# A minibinder for a plant UBC core domain

The binder covered an exposed strand edge and a neighbouring helix on its target, a UBC core domain-containing protein from green plants (Viridiplantae). The starting design, a 92-residue minibinder, paired its first strand with that edge and laid a helix alongside. All structures and binding effects here were computed and would need confirming by experiment.

Target: MVSRVNEGTFKLTLQFMEDYPNKPPTVRFVSRMFHPNIYADGSICLDILQNQWSPIYDVAAILTSIQSLLCDPNPNSPANSEAARMFSENKREYNRRVREIVEQSWTAD

Starting design: ERRRWPGAKLTVRLTFNRGGDTFLRLRLETGDRRHQVDAYLPRASRDERRRFYRAFLRALFAAAGPPPPPPFVLDFSRDGSPAAASVLRFLR

Co-folded model of the target and the binder:
């Protein structure tokens, strides 16, 4: 049984500023999320959106990295302390909470 | 000729399941213009979805200039537009 975020319906926005592509766009989830690396306001703790950005990355690289992050949380970049603690210390409860978000995402569509 | 989008906003709705179906809605807002495109890719593996994102977004931004006016739907499960055919060939 797979309970990671490897399915569902998710909405996010990318806001491109005057300094793009020298700096990354602002990326934020609009959908309700429960994930170690996603802040409550929907912003994302992800290195290519922060100090590892490169002007050669494009939107496809961003979406690919976000999809990977949904499936494989990074324990070294906690943005949601409850989700991060649960992921490391109570995987069964973490998986249950993820299933709730995934099920909710289907009906929100 | 690299395109630049100061002030643009891209809204992405990403739907996927373990069966490999991917449905993508992109809405691009630039100045006073707004474009929306829907794309559907059935039965894609995780790696195929990644390649699809790369190919689809590259084609949308690079090959045809501004995105087409809404509403339109790109259904990659059918023989269709040159952009859809190009993305499907890339994924094969």
């Amino acid at each position: 049984m797979v309970s990671r975020v490897n399915e569902g319906t998710f909405k996010l926005t990318l806001q491109f500023m005057e300094d793009y592509p020298n700096k990354p766009p602002t990326v934020r989830f609009v959908s309700r999320m429960f994930h170690p690396n996603i802040y409550a306001d929907g912003s994302i703790c992800l290195d290519i959106l922060q100090n590892q950005w490169s002007p050669i990355y494009d939107v496809a690289a961003i979406l690919t990295s976000i999809q990977s992050l949904l499936c494989d949380p990074n324990p070294n970049s906690p943005a949601n302390s409850e989700a991060a603690r649960m992921f490391s210390e109570n995987k069964r409860e973490y998986n249950r909470r993820v299933r709730e978000i995934v099920e909710q995402s289907w009906t929100a569509d | 000729e690299r395109r630049r989008w100061p002030g643009a906003k891209l809204t992405v709705r990403l739907t996927f399941n373990r069966g490999g179906d991917t449905f993508l809605r992109l809405r691009l807002e630039t100045g006073d213009r707004r474009h929306q495109v829907d794309a559907y890719l059935p039965r894609a593996s995780r790696d195929e979805r990644r390649r699809f994102y790369r190919a689809f977004l590259r084609a949308l931004f690079a090959a045809a200039g501004p995105p087409p006016p809404p509403p339109f739907v790109l259904d990659f499960s059918r023989d269709g537009s040159p952009a859809a055919a190009s993305v499907l060939r890339f994924l094969r």

Each trial was compared with the parent, the best design up to that point. All substitutions were in the binder.

## The pairing strand

In trial 1, F16W/R18L ranked far lower, and no reliable bound structure emerged. Binder Phe16 had rested against target Asn6, Glu7 and Phe10, while loop residue Arg18 formed a salt bridge with target Glu7. Leucine cannot make that bridge, and tryptophan may have been too bulky.

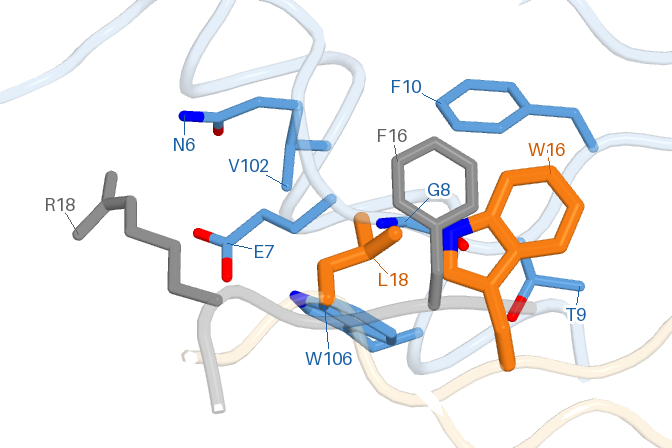
F16W/R18L laid onto the parent's pose near target Asn6, Glu7 and Phe10, with old side chains gray, new ones orange and target residues blue. Throughout, dashed lines are the polar contacts of just the one model drawn; the text follows the consensus of the predictions, so the two can differ.

L10A/R18E, in trial 2, also ranked far lower and could not be placed confidently. Alanine shortened a side chain that had packed against target Leu14 and Val59, and glutamate would probably repel target Glu7.

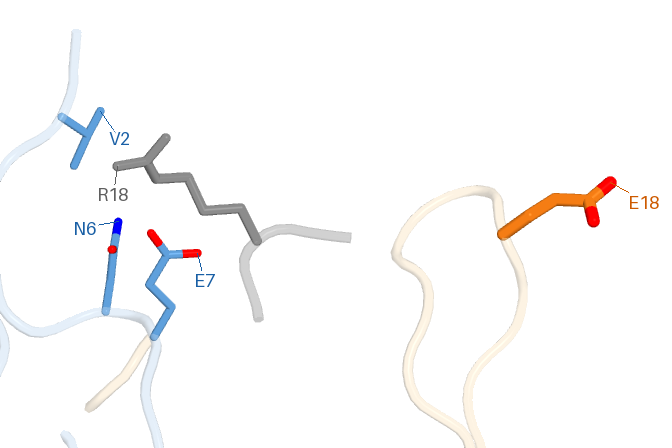
R18E overlaid on the parent's pose, beside target Asn6 and Glu7.

With R4W/V12R/N17S in trial 3, predicted affinity was much lower and the binding mode uncertain. Of the three binder residues, only Val12 had made firm contact, pairing with and packing against target Leu12. A long, charged arginine plausibly suited that greasy spot poorly.

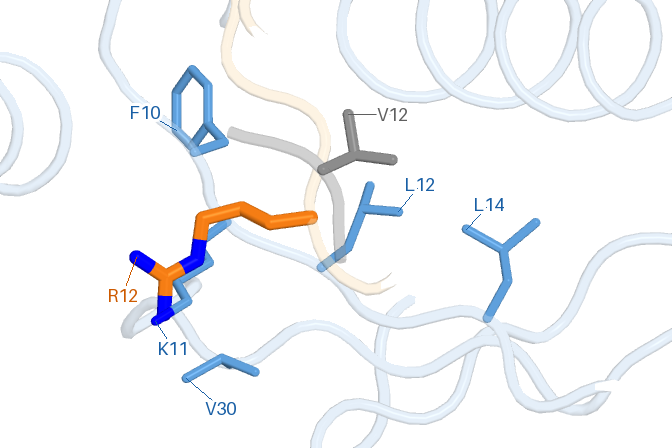
V12R superimposed on the parent's pose, near target Phe10, Leu12 and Leu14.

Trial 4, A8I/L14F/R18F, ranked far lower, again without a dependable complex. It enlarged binder Ala8 and Leu14, whose backbones paired with target Phe16 and Phe10 respectively, and removed the charge facing target Glu7. Crowding or the missing salt bridge could have been responsible.

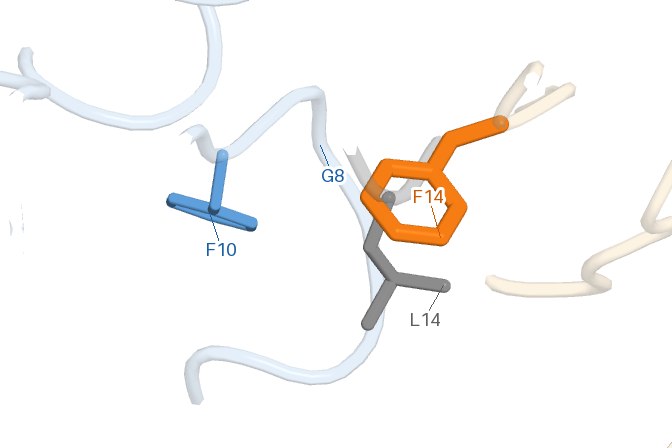
L14F set on the parent's pose, next to target Gly8 and Phe10.

## The N-terminal loop and strand ends

R2I/P6V left the ranking essentially unchanged in trial 5, so the parent stayed. Binder Ile2 packed against target Pro21, whereas arginine had only grazed target Pro55, and valine kept proline's contact with target Glu18. Binder Ala8 lost its packing against target Phe16, perhaps offsetting the gain.

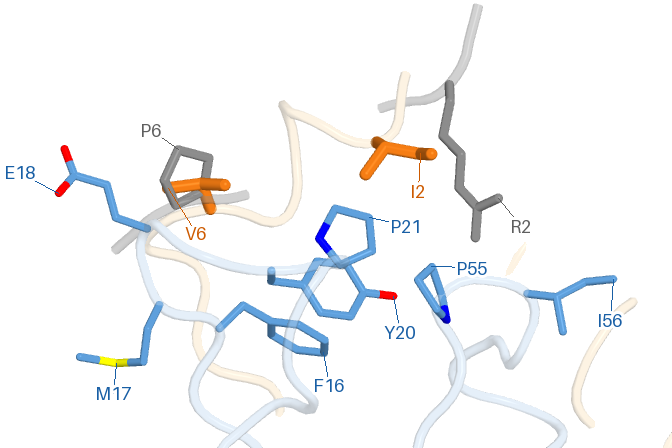
R2I/P6V with target Glu18, Pro21 and Pro55.

The modelled interface improved with P6A/N17L in trial 6, and this became the parent. The substituted residues kept their contacts, Ala6 with target Glu18 and Leu17 faintly with target Asn6 and Glu7. Elsewhere, binder Arg2 reached target Ile56 and binder Phe16 reached target Gln67, though binder Ala8 and Arg18 lost some packing. The binder may have settled slightly differently.

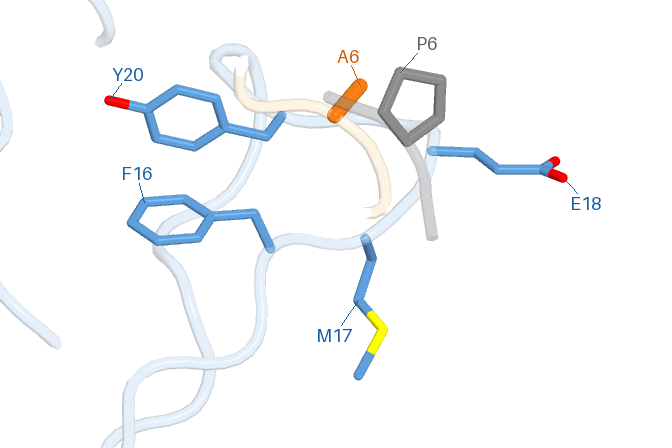
P6A beside target Phe16, Met17, Glu18 and Tyr20.

In trial 7, A8L/L17I weakened the modelled interaction. Binder Leu8 retained alanine's backbone hydrogen bonds to target Gln15 and Phe16 without adding packing, and Ile17 only brushed target Asn6. On the binder's helix, Arg46 lost its hydrogen bond to target Ser65, and Arg50 its packing against target Ala60.

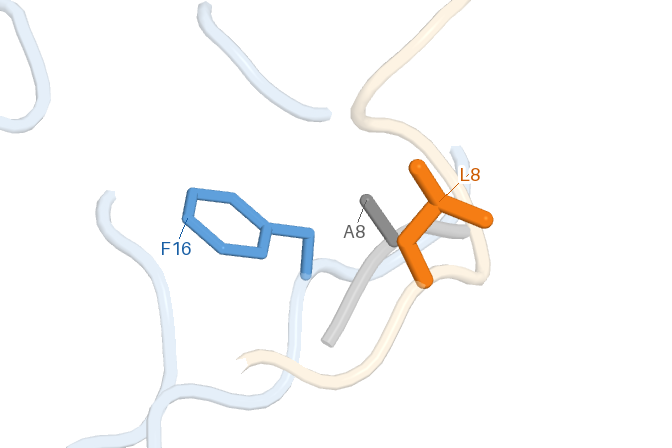
A8L next to target Phe16.

A8L/R54I ranked lower in trial 8. Leucine again added no contact, while isoleucine gave up the salt bridge from binder helix residue Arg54 to target Asp58 and scarcely reached target Ala60. These two trials suggested that position 8 disfavored bulk, although neither tested A8L alone.

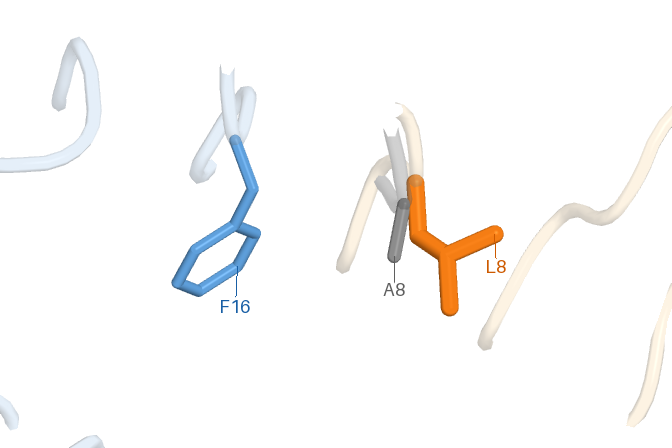
A8L and the neighbouring target Phe16.

Trial 9 introduced R2K/A6Q/L10F, and the modelled interface deteriorated sharply. Yet binder Lys2 added hydrogen bonds to the backbone of target Pro55 and Tyr57, Gln6 did so at target Glu18 and Tyr20, and Phe10 gained packing against target Phe16. Meanwhile, binder Phe16 lost target Leu70 and Cys71, and binder Arg46 lost target Thr64. Those losses may have mattered more than the additions.

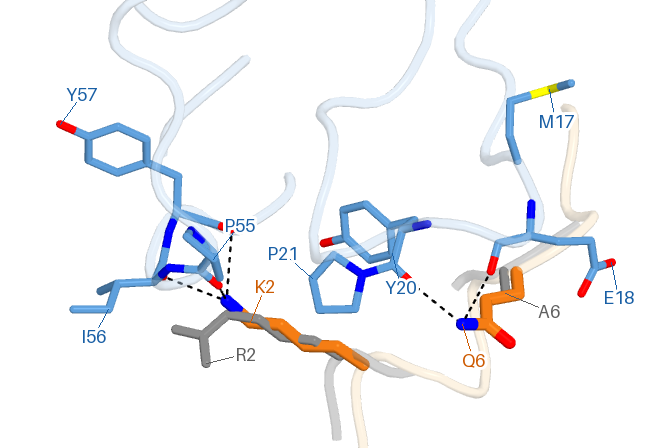
R2K/A6Q among target Glu18, Tyr20, Pro21, Pro55, Ile56 and Tyr57.

## The middle of the strand and its neighbours

Predicted affinity was far lower for A8S/K9M/L10S in trial 10, with no trustworthy pose. Binder Ala8 had made backbone bonds, Lys9 had leaned on target Thr13, and Leu10 on target Leu14. Alanine, phenylalanine and serine at position 10 had now all accompanied large drops, suggesting that leucine's size and hydrophobicity both mattered.

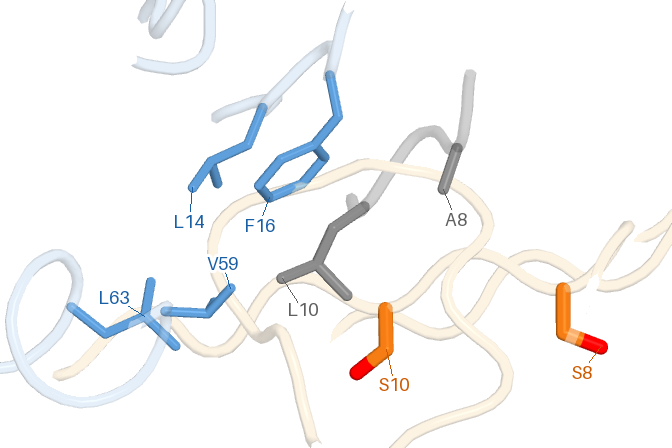
A8S and L10S laid onto the parent's pose, near target Leu14, Phe16, Val59 and Leu63.

R13E/H35Y/P42R ranked lower in trial 11. Binder Arg13 had packed against target Thr9, close to the like charge of target Lys11. Glutamate packed against that lysine instead, a seemingly better match. Positions 35 and 42 had no stable target contact before or after, but binder Arg46 and Arg50 lost target Ser65 and Ala60 respectively.

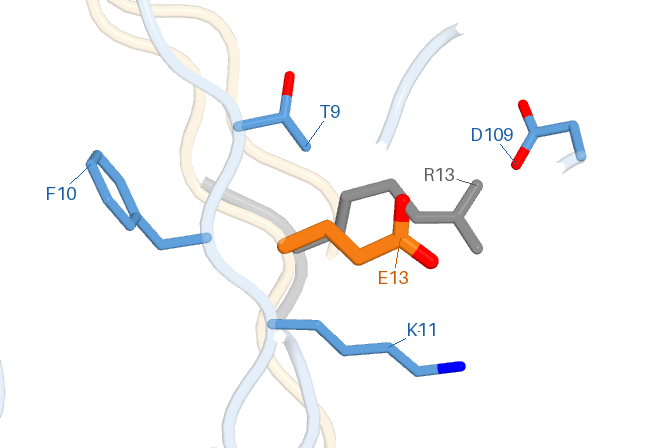
R13E with target Thr9, Phe10 and Lys11.

The modelled interaction became much weaker with W5L/V12S in trial 12. Binder Trp5 had spanned target Phe16, Tyr20 and Val59, and the smaller leucine missed Val59. Ser12 kept valine's contacts with target Leu12 but offered a polar group to a hydrophobic neighbour. Binder Phe16, Arg46 and Arg50 also lost contacts with the target's helix.

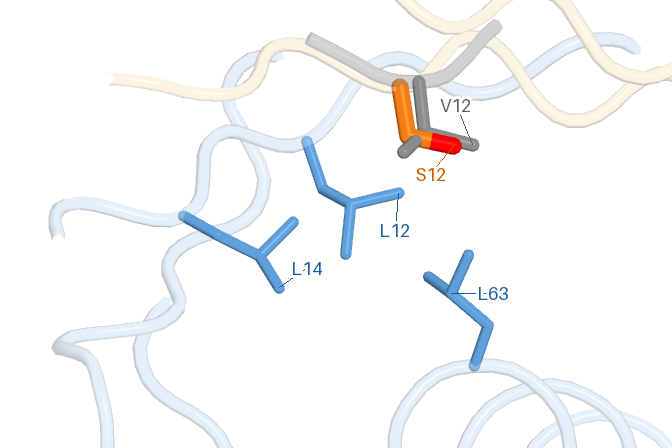
V12S facing target Leu12, Leu14 and Leu63.

In trial 13, R13E/S81R gave higher predicted affinity and became the parent. Binder Glu13 again packed against target Lys11, while position 81 stayed clear of the target. Relief of charge repulsion was a plausible cause, though binder Arg27 now lay near that lysine. The contrast with trial 11 suggested that H35Y or P42R had been the burden there.

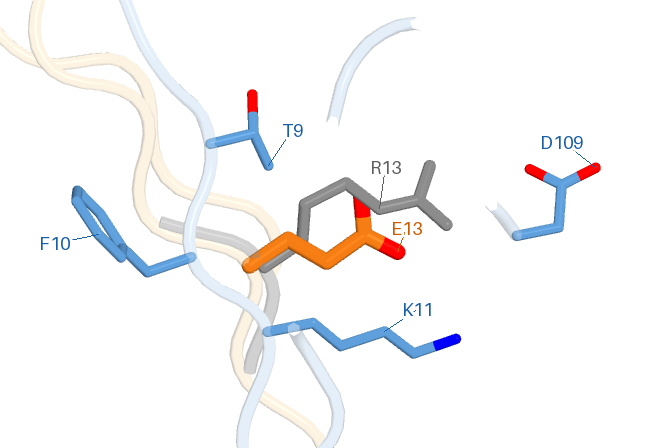
R13E in the vicinity of target Thr9 and Lys11.

## The helix face and the periphery

W5N/R46M/Y53K ranked far lower in trial 14, and the complex could not be modelled with confidence. Besides Trp5's broad packing, it removed the hydrogen-bonding groups that linked binder Arg46 to target Ser65 and Ser68, and binder Tyr53 to target Gln67. Lysine was probably also a poor replacement for the ring lying across target Ala60, Leu63 and Thr64.

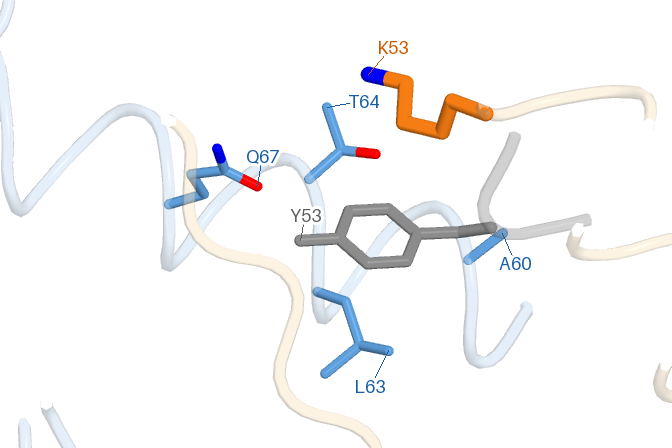
Y53K overlaid on the parent's pose, against target Ala60, Leu63, Thr64 and Gln67.

With T15H/L17S in trial 15, the modelled interface deteriorated. Binder His15 kept threonine's hydrogen bond to target Thr9 and added one to the backbone of target Gly8, while position 17 remained marginal. Between them, binder Phe16 lost target Leu70 and Cys71, as in trial 9, which may have outweighed the new bond.

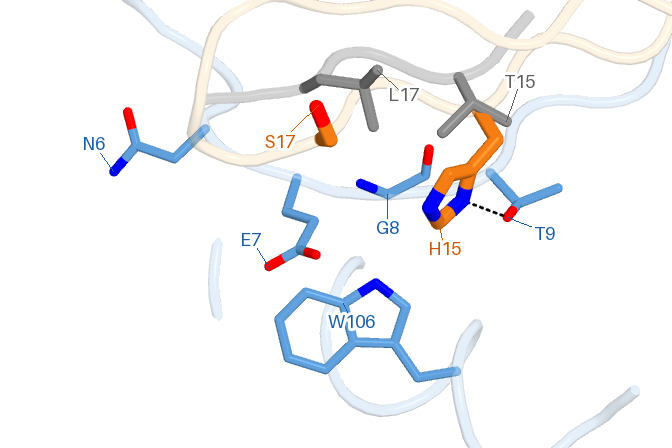
T15H/L17S alongside target Asn6, Glu7, Gly8 and Thr9.

E1D/A8S/F23A strengthened the modelled interaction in trial 16 and was carried forward. The small Ser8 preserved the backbone bonds to target Gln15 and Phe16, and positions 1 and 23 had no lasting target contact either way. Binder Phe16 gained a backbone bond with target Glu7, and binder Arg2 packed against target Asp58. Which substitution helped was unclear.

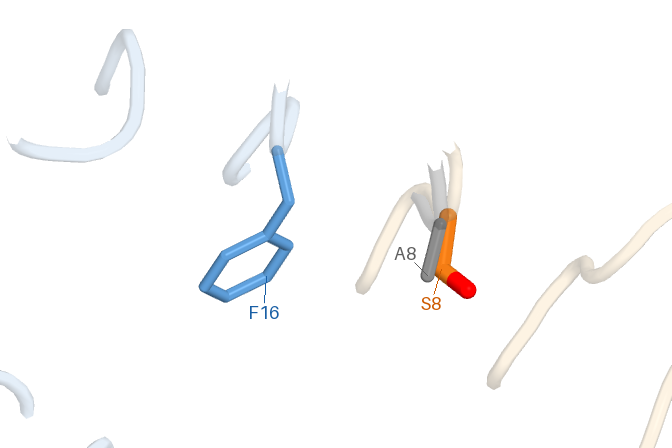
A8S close to target Phe16.

In trial 17, R2P/R3A/L41M ranked higher and was kept. Binder Pro2 still packed against target Pro21 but gave up arginine's contacts with target Ile56 and Asp58, and Ala3 only skimmed target Tyr20. Binder Met41 came within light contact of target Gln67, against which binder Tyr53 gained packing. These small changes did not clearly explain the result.

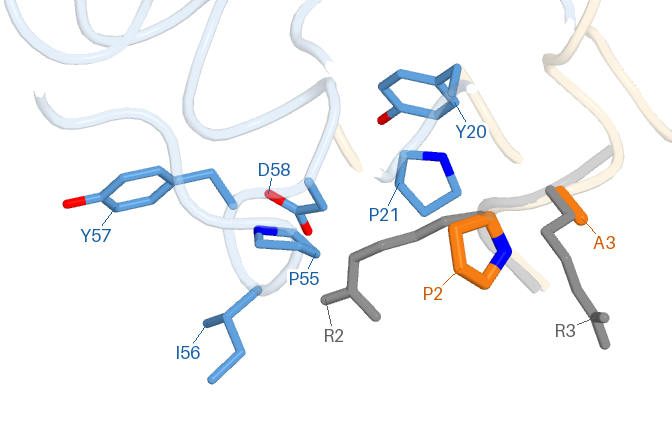
R2P/R3A near target Tyr20, Pro21, Ile56 and Asp58.

## What the target wants

The best design came from trial 17. It ranked far higher than the start, had a confidently predicted interface, and carried E1D/R2P/R3A/P6A/A8S/R13E/N17L/F23A/L41M/S81R.

Final design: DPARWAGSKLTVELTFLRGGDTALRLRLETGDRRHQVDAYMPRASRDERRRFYRAFLRALFAAAGPPPPPPFVLDFSRDGRPAAASVLRFLR

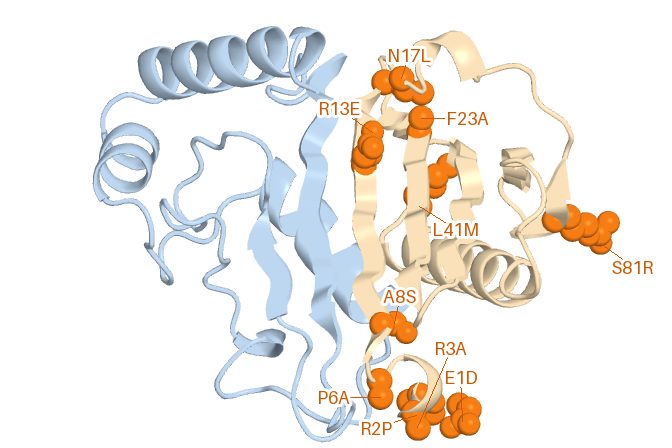
The whole final complex, with the target pale blue, the binder pale orange and side chains that differ from the start as orange spheres.

Because substitutions always came in groups, preferences at single positions remained inferences. The predictions favored an intact binder strand, from Gly7 to Phe16, paired with the target's edge. Along it they favored a small residue at position 8, aliphatic Leu10 and Val12 against target Leu14 and Leu12, and glutamate at position 13 near target Lys11. Binder Phe16 packed between target Phe10 and the helix residues Gln67, Leu70 and Cys71. At either end, the predictions favored a large aromatic at position 5, over target Phe16, Tyr20 and Val59, and a positive charge at position 18, facing target Glu7.

On the binder's helix, the favored design set Tyr53 and Leu57 against target Ala60 and Leu63. Around them, Arg46 and Arg49 hydrogen-bonded to target Ser68, and Arg50 and Arg54 formed salt bridges with target Asp58.

The predictions argued against bulk at position 8, resizing Leu10, polar residues at positions 10 and 12, and removing the charges that met target Glu7 and Asp58. They also disfavored extra hydrogen bonds that came at the expense of binder Phe16's packing against the target's helix.